# Reshaping a minibinder against a Bacteroidales DUF4303 protein

The surface this binder covers is rich in acidic side chains, interspersed with aromatic patches and exposed backbone. It belongs to a DUF4303 domain-containing protein from Bacteroidales, and the binder is a helical miniprotein of 70 residues. Every structure and binding effect described here is computed, not measured.

Target sequence: MSKKKKLDISLYKKEMLQLVNEAIEKMKTEKQDFEVFTICIYTDFNSCYSAVCLDRKEHSDKSLAKSRKWEEEQYQRYLMQGNLEQAELFKPSDEVRETNPSEFELSDFVSIENASFPENYEEDYSEECWEIATPILSEVAQIAYKEVKEKLRIHPLFELAINGEEDWYYPIIPIE

Starting binder: MRTRKERIFRKLKRVINSYDPDKNPLNEYILKELFKLLKDITKEEIKKYFPEDNPNSEKALKLFKKYKGE

Each variant is built from, and compared with, the working design, meaning the best one so far.

## The N-terminus and the central contacts

Problem: Binder R2, in the opening loop, forms a salt bridge with target E88, while N17 in helix 1 rests against and hydrogen-bonds to target W70. What does R2W/N17H do?

Solution: Predicted affinity rises, and both changes are kept. W2 hydrogen-bonds to target E88 and lies against E88 and K91; H17 still touches target W70, without the hydrogen bond. The broad indole may bury more surface, though neither change is tested alone.

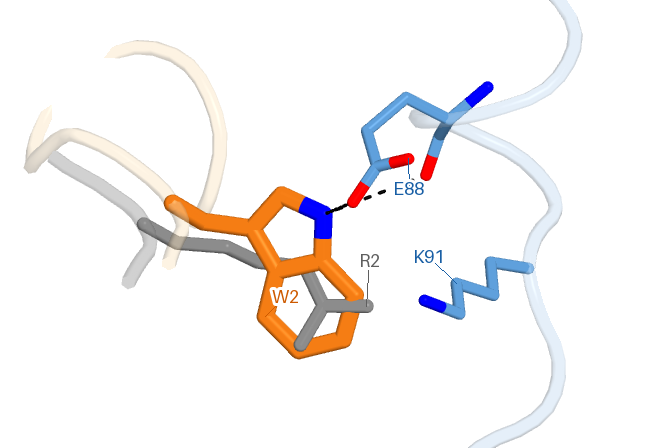
R2W beside target E88 and K91, with the old side chain gray, the new one orange and target residues blue. In every panel, a dashed line is a polar contact in that particular model; the text follows the consensus of the predictions, so the two can differ.

Problem: Binder loop residues K23 and P51 meet target E103 and Q86 respectively, and E33 in helix 2 sits near the like-charged target D44. How does K23I/E33D/P51Y fare?

Solution: The modelled interface deteriorates. D33 hydrogen-bonds to target Y42, and Y51 touches target Y78, N83 and Q86, but I23 finds no lasting partner. Losing the lysine's salt bridge may outweigh these additions.

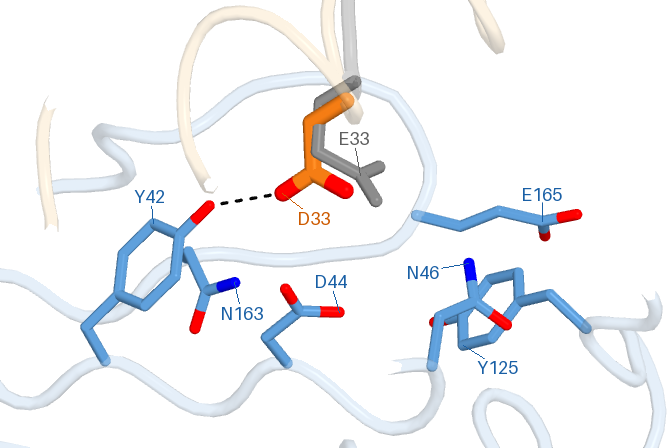
E33D among target residues including Y42, D44 and N46.

Problem: Binder R14 in helix 1 pairs with target E71 and E95, while L26 in helix 2 nestles against target Y42, P101 and S102. What follows from R14E/L26Y?

Solution: A large predicted loss follows, with no reliable bound arrangement. Glutamate probably repels the two acids, and tyrosine may crowd the leucine's site.

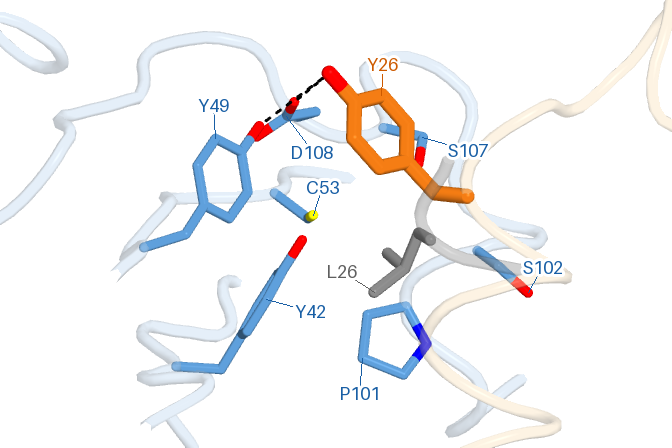
L26Y with target residues including Y42, P101 and S102.

## Helices 2 and 3 and their surroundings

Problem: Binder K36 in helix 2 grazes target N46, binder Y49 in helix 3 leans on target L89, and loop residue N54 skims target R77, Y78 and F90. What comes of K36L/Y49K/N54S?

Solution: This variant is predicted to bind more tightly and becomes the working design. L36 contacts target E123, the K49 backbone hydrogen-bonds to target Q86, and S54 stays peripheral. Binder P55 now reaches target W70 and F90, suggesting a better-seated loop, but no single change can be credited.

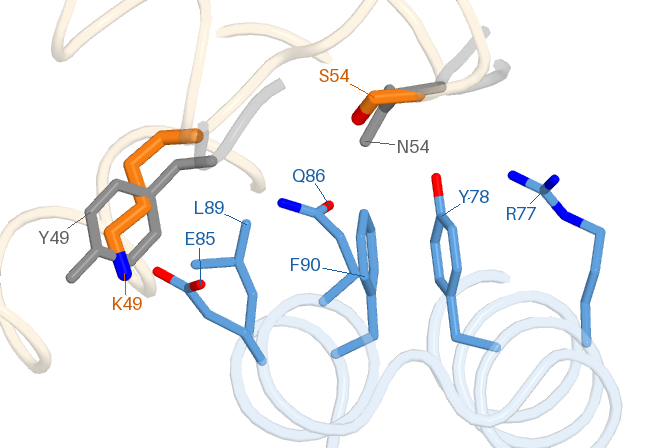
N54S and Y49K near target R77, Y78, Q86, L89 and F90.

Problem: Binder P25, at the start of helix 2, touches target D108. What happens with P25K alone?

Solution: The modelled interface improves, and the change is carried forward. K25 lies along target Y49, and its backbone hydrogen-bonds to target D108. Unlike proline, lysine has a backbone NH to donate, which plausibly explains the gain.

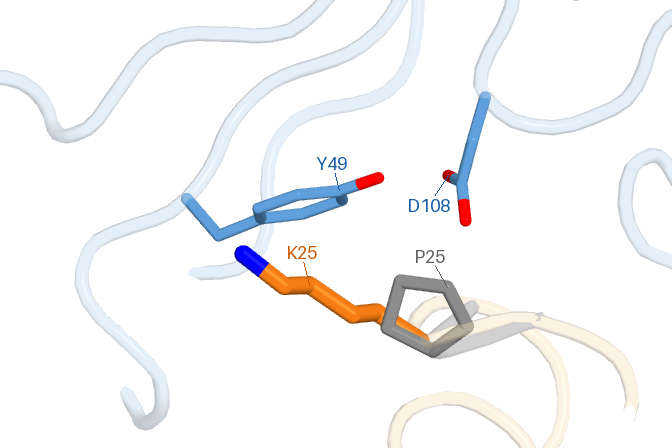
P25K beside target Y49 and D108.

Problem: Binder H17 contacts target W70, and K25 engages target Y49 and D108. How does H17Y/K25M compare?

Solution: Predicted affinity falls sharply. Both new residues keep the same partners, so their contacts do not explain the drop. Tyrosine's bulk or the loss of positive charge might matter.

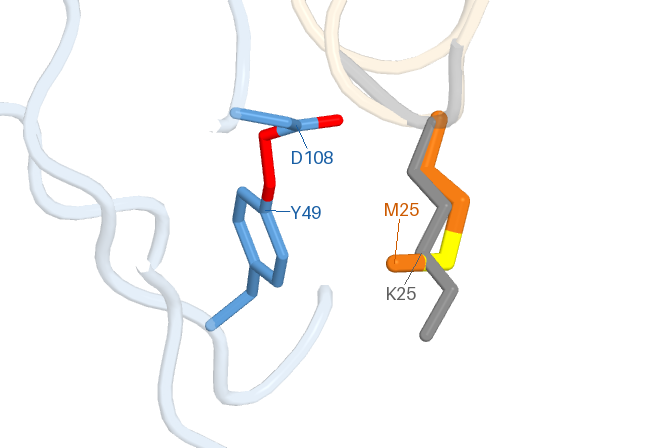
K25M beside target Y49 and D108.

Problem: Target W70 supports binder H17 and only brushes binder loop residue N56. What is the effect of H17M/N56I?

Solution: The pair is predicted to be neutral and is not kept. Both new side chains touch target W70, and M17 also reaches target S67. Losses elsewhere, including binder K25's contact with target Y49, may cancel any benefit.

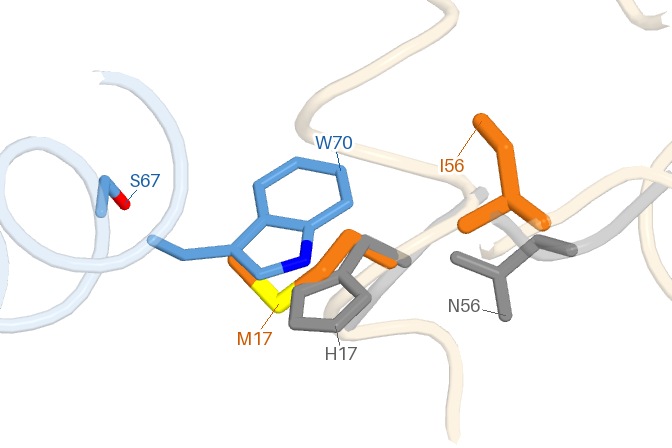
H17M and N56I around target S67 and W70.

## Helix 1 at target D167 and W168

Problem: Binder V15 in helix 1 sits against target W168. Does V15T matter?

Solution: Predicted affinity is essentially unchanged, and valine stays. The similarly sized threonine only grazes target N100 and W168, suggesting that this contact contributes little.

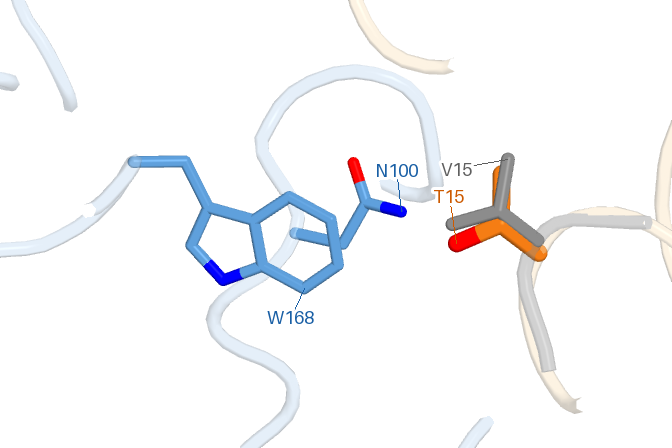
V15T near target N100 and W168.

Problem: Binder K11 forms a salt bridge with target D167 and lies against W168, while binder H17 meets target W70. What does K11E/H17F bring?

Solution: It brings a large predicted loss. F17 keeps the contact with target W70. E11 hydrogen-bonds to target N100 but gives up the salt bridge and approaches target E98, so repulsion is a likely contributor.

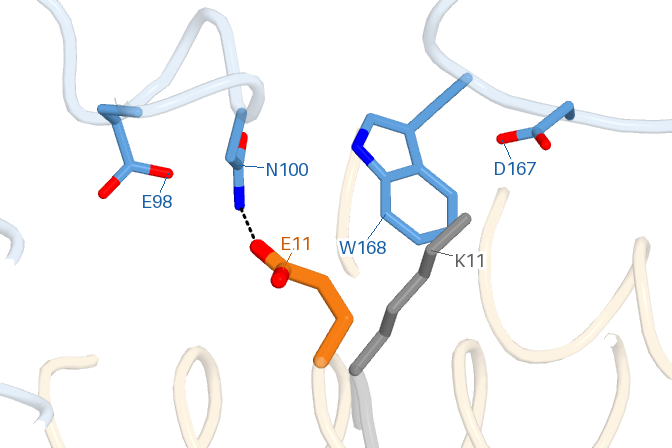
K11E among target E98, N100, D167 and W168.

Problem: What if K11E comes alone, replacing the same lysine beside target D167 and W168?

Solution: The variant is predicted to bind more weakly. E11 still touches target W168 but faces the like charges of target E95 and E98. The milder loss suggests that H17F adds a penalty in the previous pair.

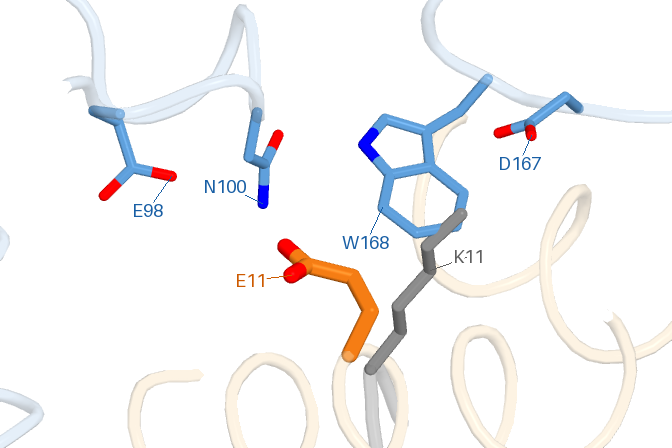
K11E alone, with target E98, N100, D167 and W168.

## The rim of the interface

Problem: Binder W2 covers target E88, K91 and S93, K25 meets target Y49 and D108, and Y29 in helix 2 rests on target S47 and Y49. Where does W2R/K25P/Y29R lead?

Solution: The modelled interface deteriorates markedly. R2 and R29 form salt bridges with target E88 and D44 respectively, but P25 loses the backbone hydrogen bond. Undoing P25K probably accounts for part of the loss.

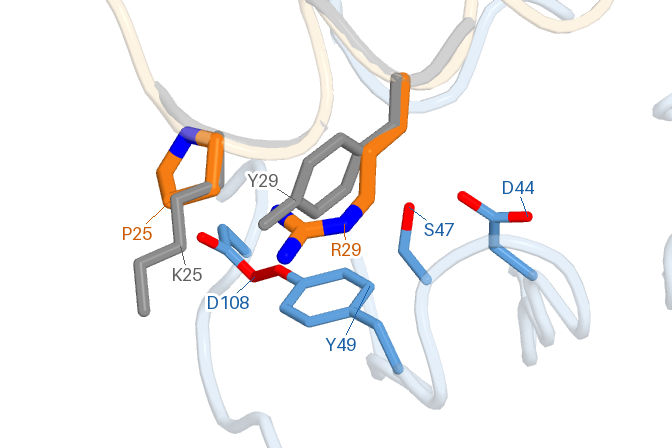
Y29R and K25P near target D44, S47, Y49 and D108.

Problem: In helix 1, binder F9 brushes target L89 and R10 hydrogen-bonds to the target backbone at E88, L89 and K91; binder loop residue K39 touches target E123. What about F9I/R10M/K39H?

Solution: The combination is predicted to be strongly deleterious, and the binder cannot be placed with confidence. Methionine cannot reproduce arginine's hydrogen bonds, making R10M a likely but unproven cause.

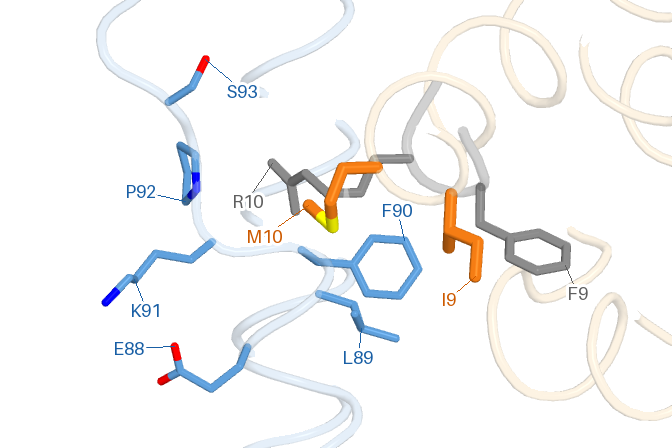
R10M and F9I beside target residues E88 through S93.

Problem: Binder D53, in the loop after helix 3, hydrogen-bonds through its backbone to target R77 and Y78. How does D53R turn out?

Solution: Predicted affinity falls steeply. R53 makes only glancing contact with target R77, and both bonds disappear. Aspartate probably suits this locally positive spot, whereas a second arginine is repelled.

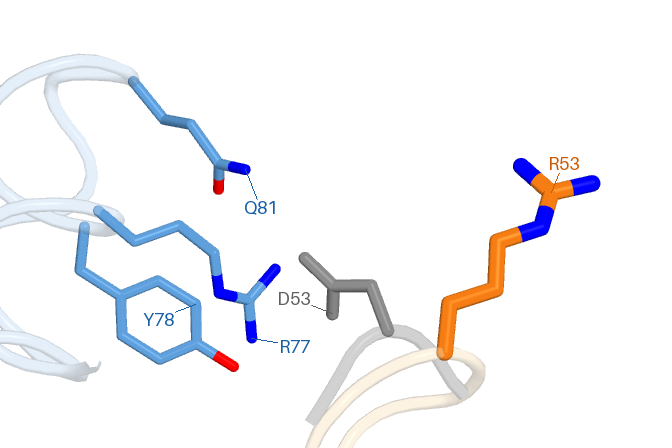
D53R near target R77, Y78 and Q81.

## The binding faces of helices 1 and 2

Problem: Binder K11 engages target D167 and W168, H17 meets target W70, and L26 fits against target Y42, P101 and S102. What results from K11A/H17Y/L26Y?

Solution: The predicted loss is large, and no dependable pose emerges. Alanine cannot form the salt bridge, and each tyrosine appears in another variant that fares badly, so all three may contribute.

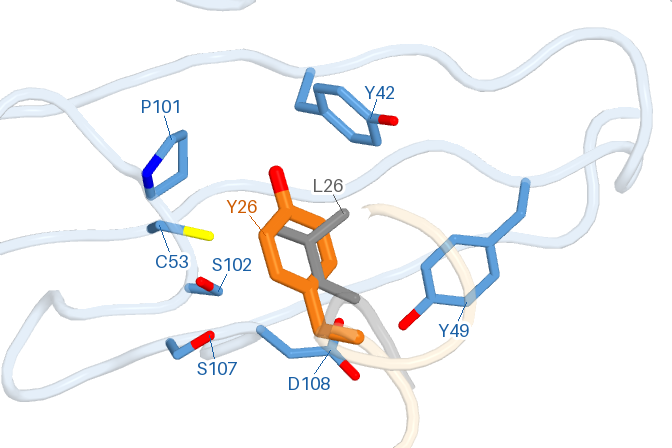
L26Y amid target residues including Y42, P101, S102 and D108.

Problem: Binder R4 in helix 1 pairs with target E166, which binder L37 in helix 2 also touches, and R10 holds the target backbone around L89. What does R4Q/R10P/L37A do?

Solution: This variant is predicted to bind far more weakly. None of the new residues keeps a stable contact, and binder W2 loses its hold on target E88 and K91. Proline may also distort helix 1.

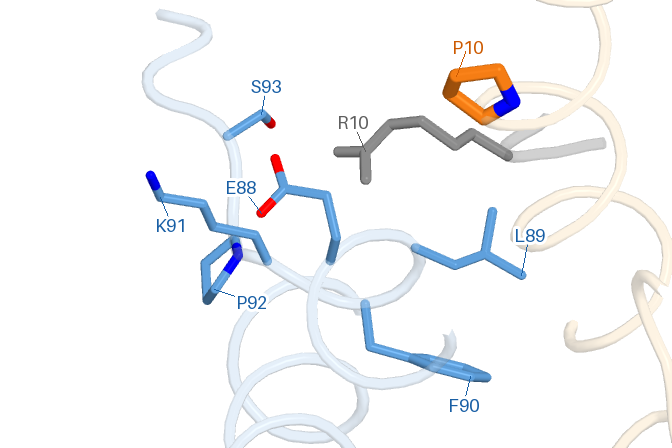
R10P beside target residues E88 through S93.

Problem: Binder K13 in helix 1 pairs with target E71 and contacts W70, L89 and F90. In helix 2, binder N27 skims target S102, and E33 hydrogen-bonds to target N46. How does K13L/N27Q/E33K fare?

Solution: Predicted affinity falls. L13 retains only target L89 and F90, Q27 stays marginal, and K33 hydrogen-bonds to the backbone of target E165. Leucine's inability to replace lysine's polar contacts may be responsible.

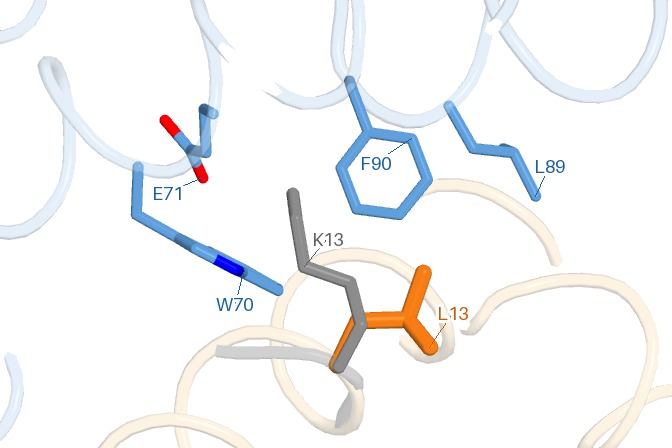
K13L among target W70, E71, L89 and F90.

Problem: Binder R4 forms a salt bridge with target E166, and H17 rests on target W70. What is the outcome of R4H/H17M?

Solution: The pair is predicted to be deleterious. M17 still contacts target W70, but H4 scarcely reaches target E166. Since H17M is tolerated alongside N56I, the missing salt bridge is the likelier cause.

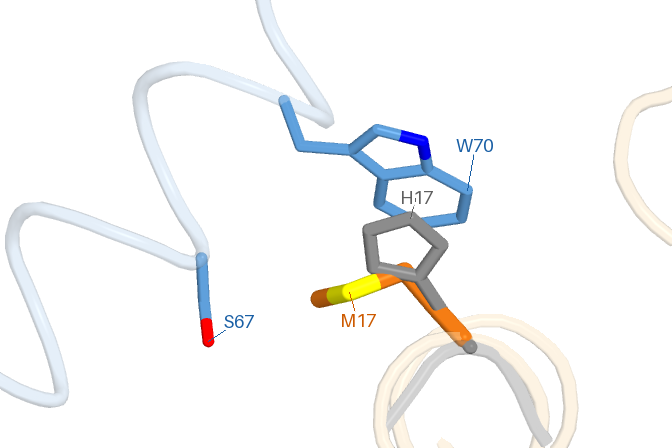
H17M beside target S67 and W70.

## The whole interface

The best design carries R2W/N17H/P25K/K36L/Y49K/N54S. Its interface is modelled with confidence and represents a large predicted gain over the start.

Final binder: MWTRKERIFRKLKRVIHSYDPDKNKLNEYILKELFLLLKDITKEEIKKKFPEDSPNSEKALKLFKKYKGE

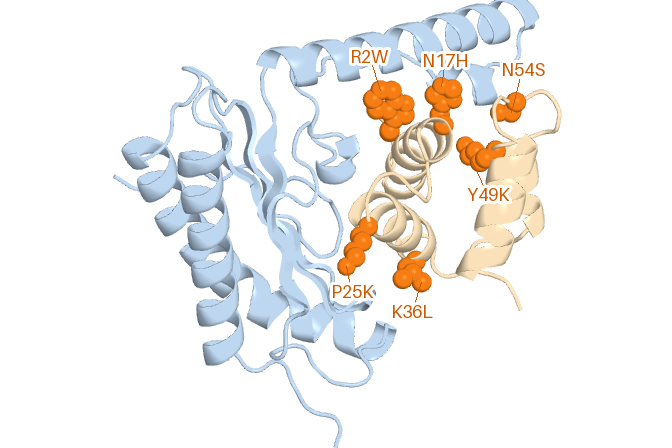
The final complex, with the target pale blue, the binder pale orange and side chains that differ from the start as orange spheres.

The predictions favor a positively charged helix 1, with binder R4, K11, K13 and R14 pairing with target acids and R10 bonding to exposed target backbone. Of these, only K11 is tested alone. On helix 2, they favor lysine over proline at binder position 25, and the best design keeps leucine at 26, with nonpolar I30 and L34 against target W168. Tryptophan at binder position 2 and histidine at 17 are supported as a pair, while position 15 accepts valine or threonine.

The predictions argue against acids at binder positions 11 and 14, replacing R10, and six-membered aromatic rings at 17 or 26, although most of this evidence comes from combined changes. Positive charge is favored only where the local surface suits it: beside target R77, binder position 53 does much better as aspartate than as arginine.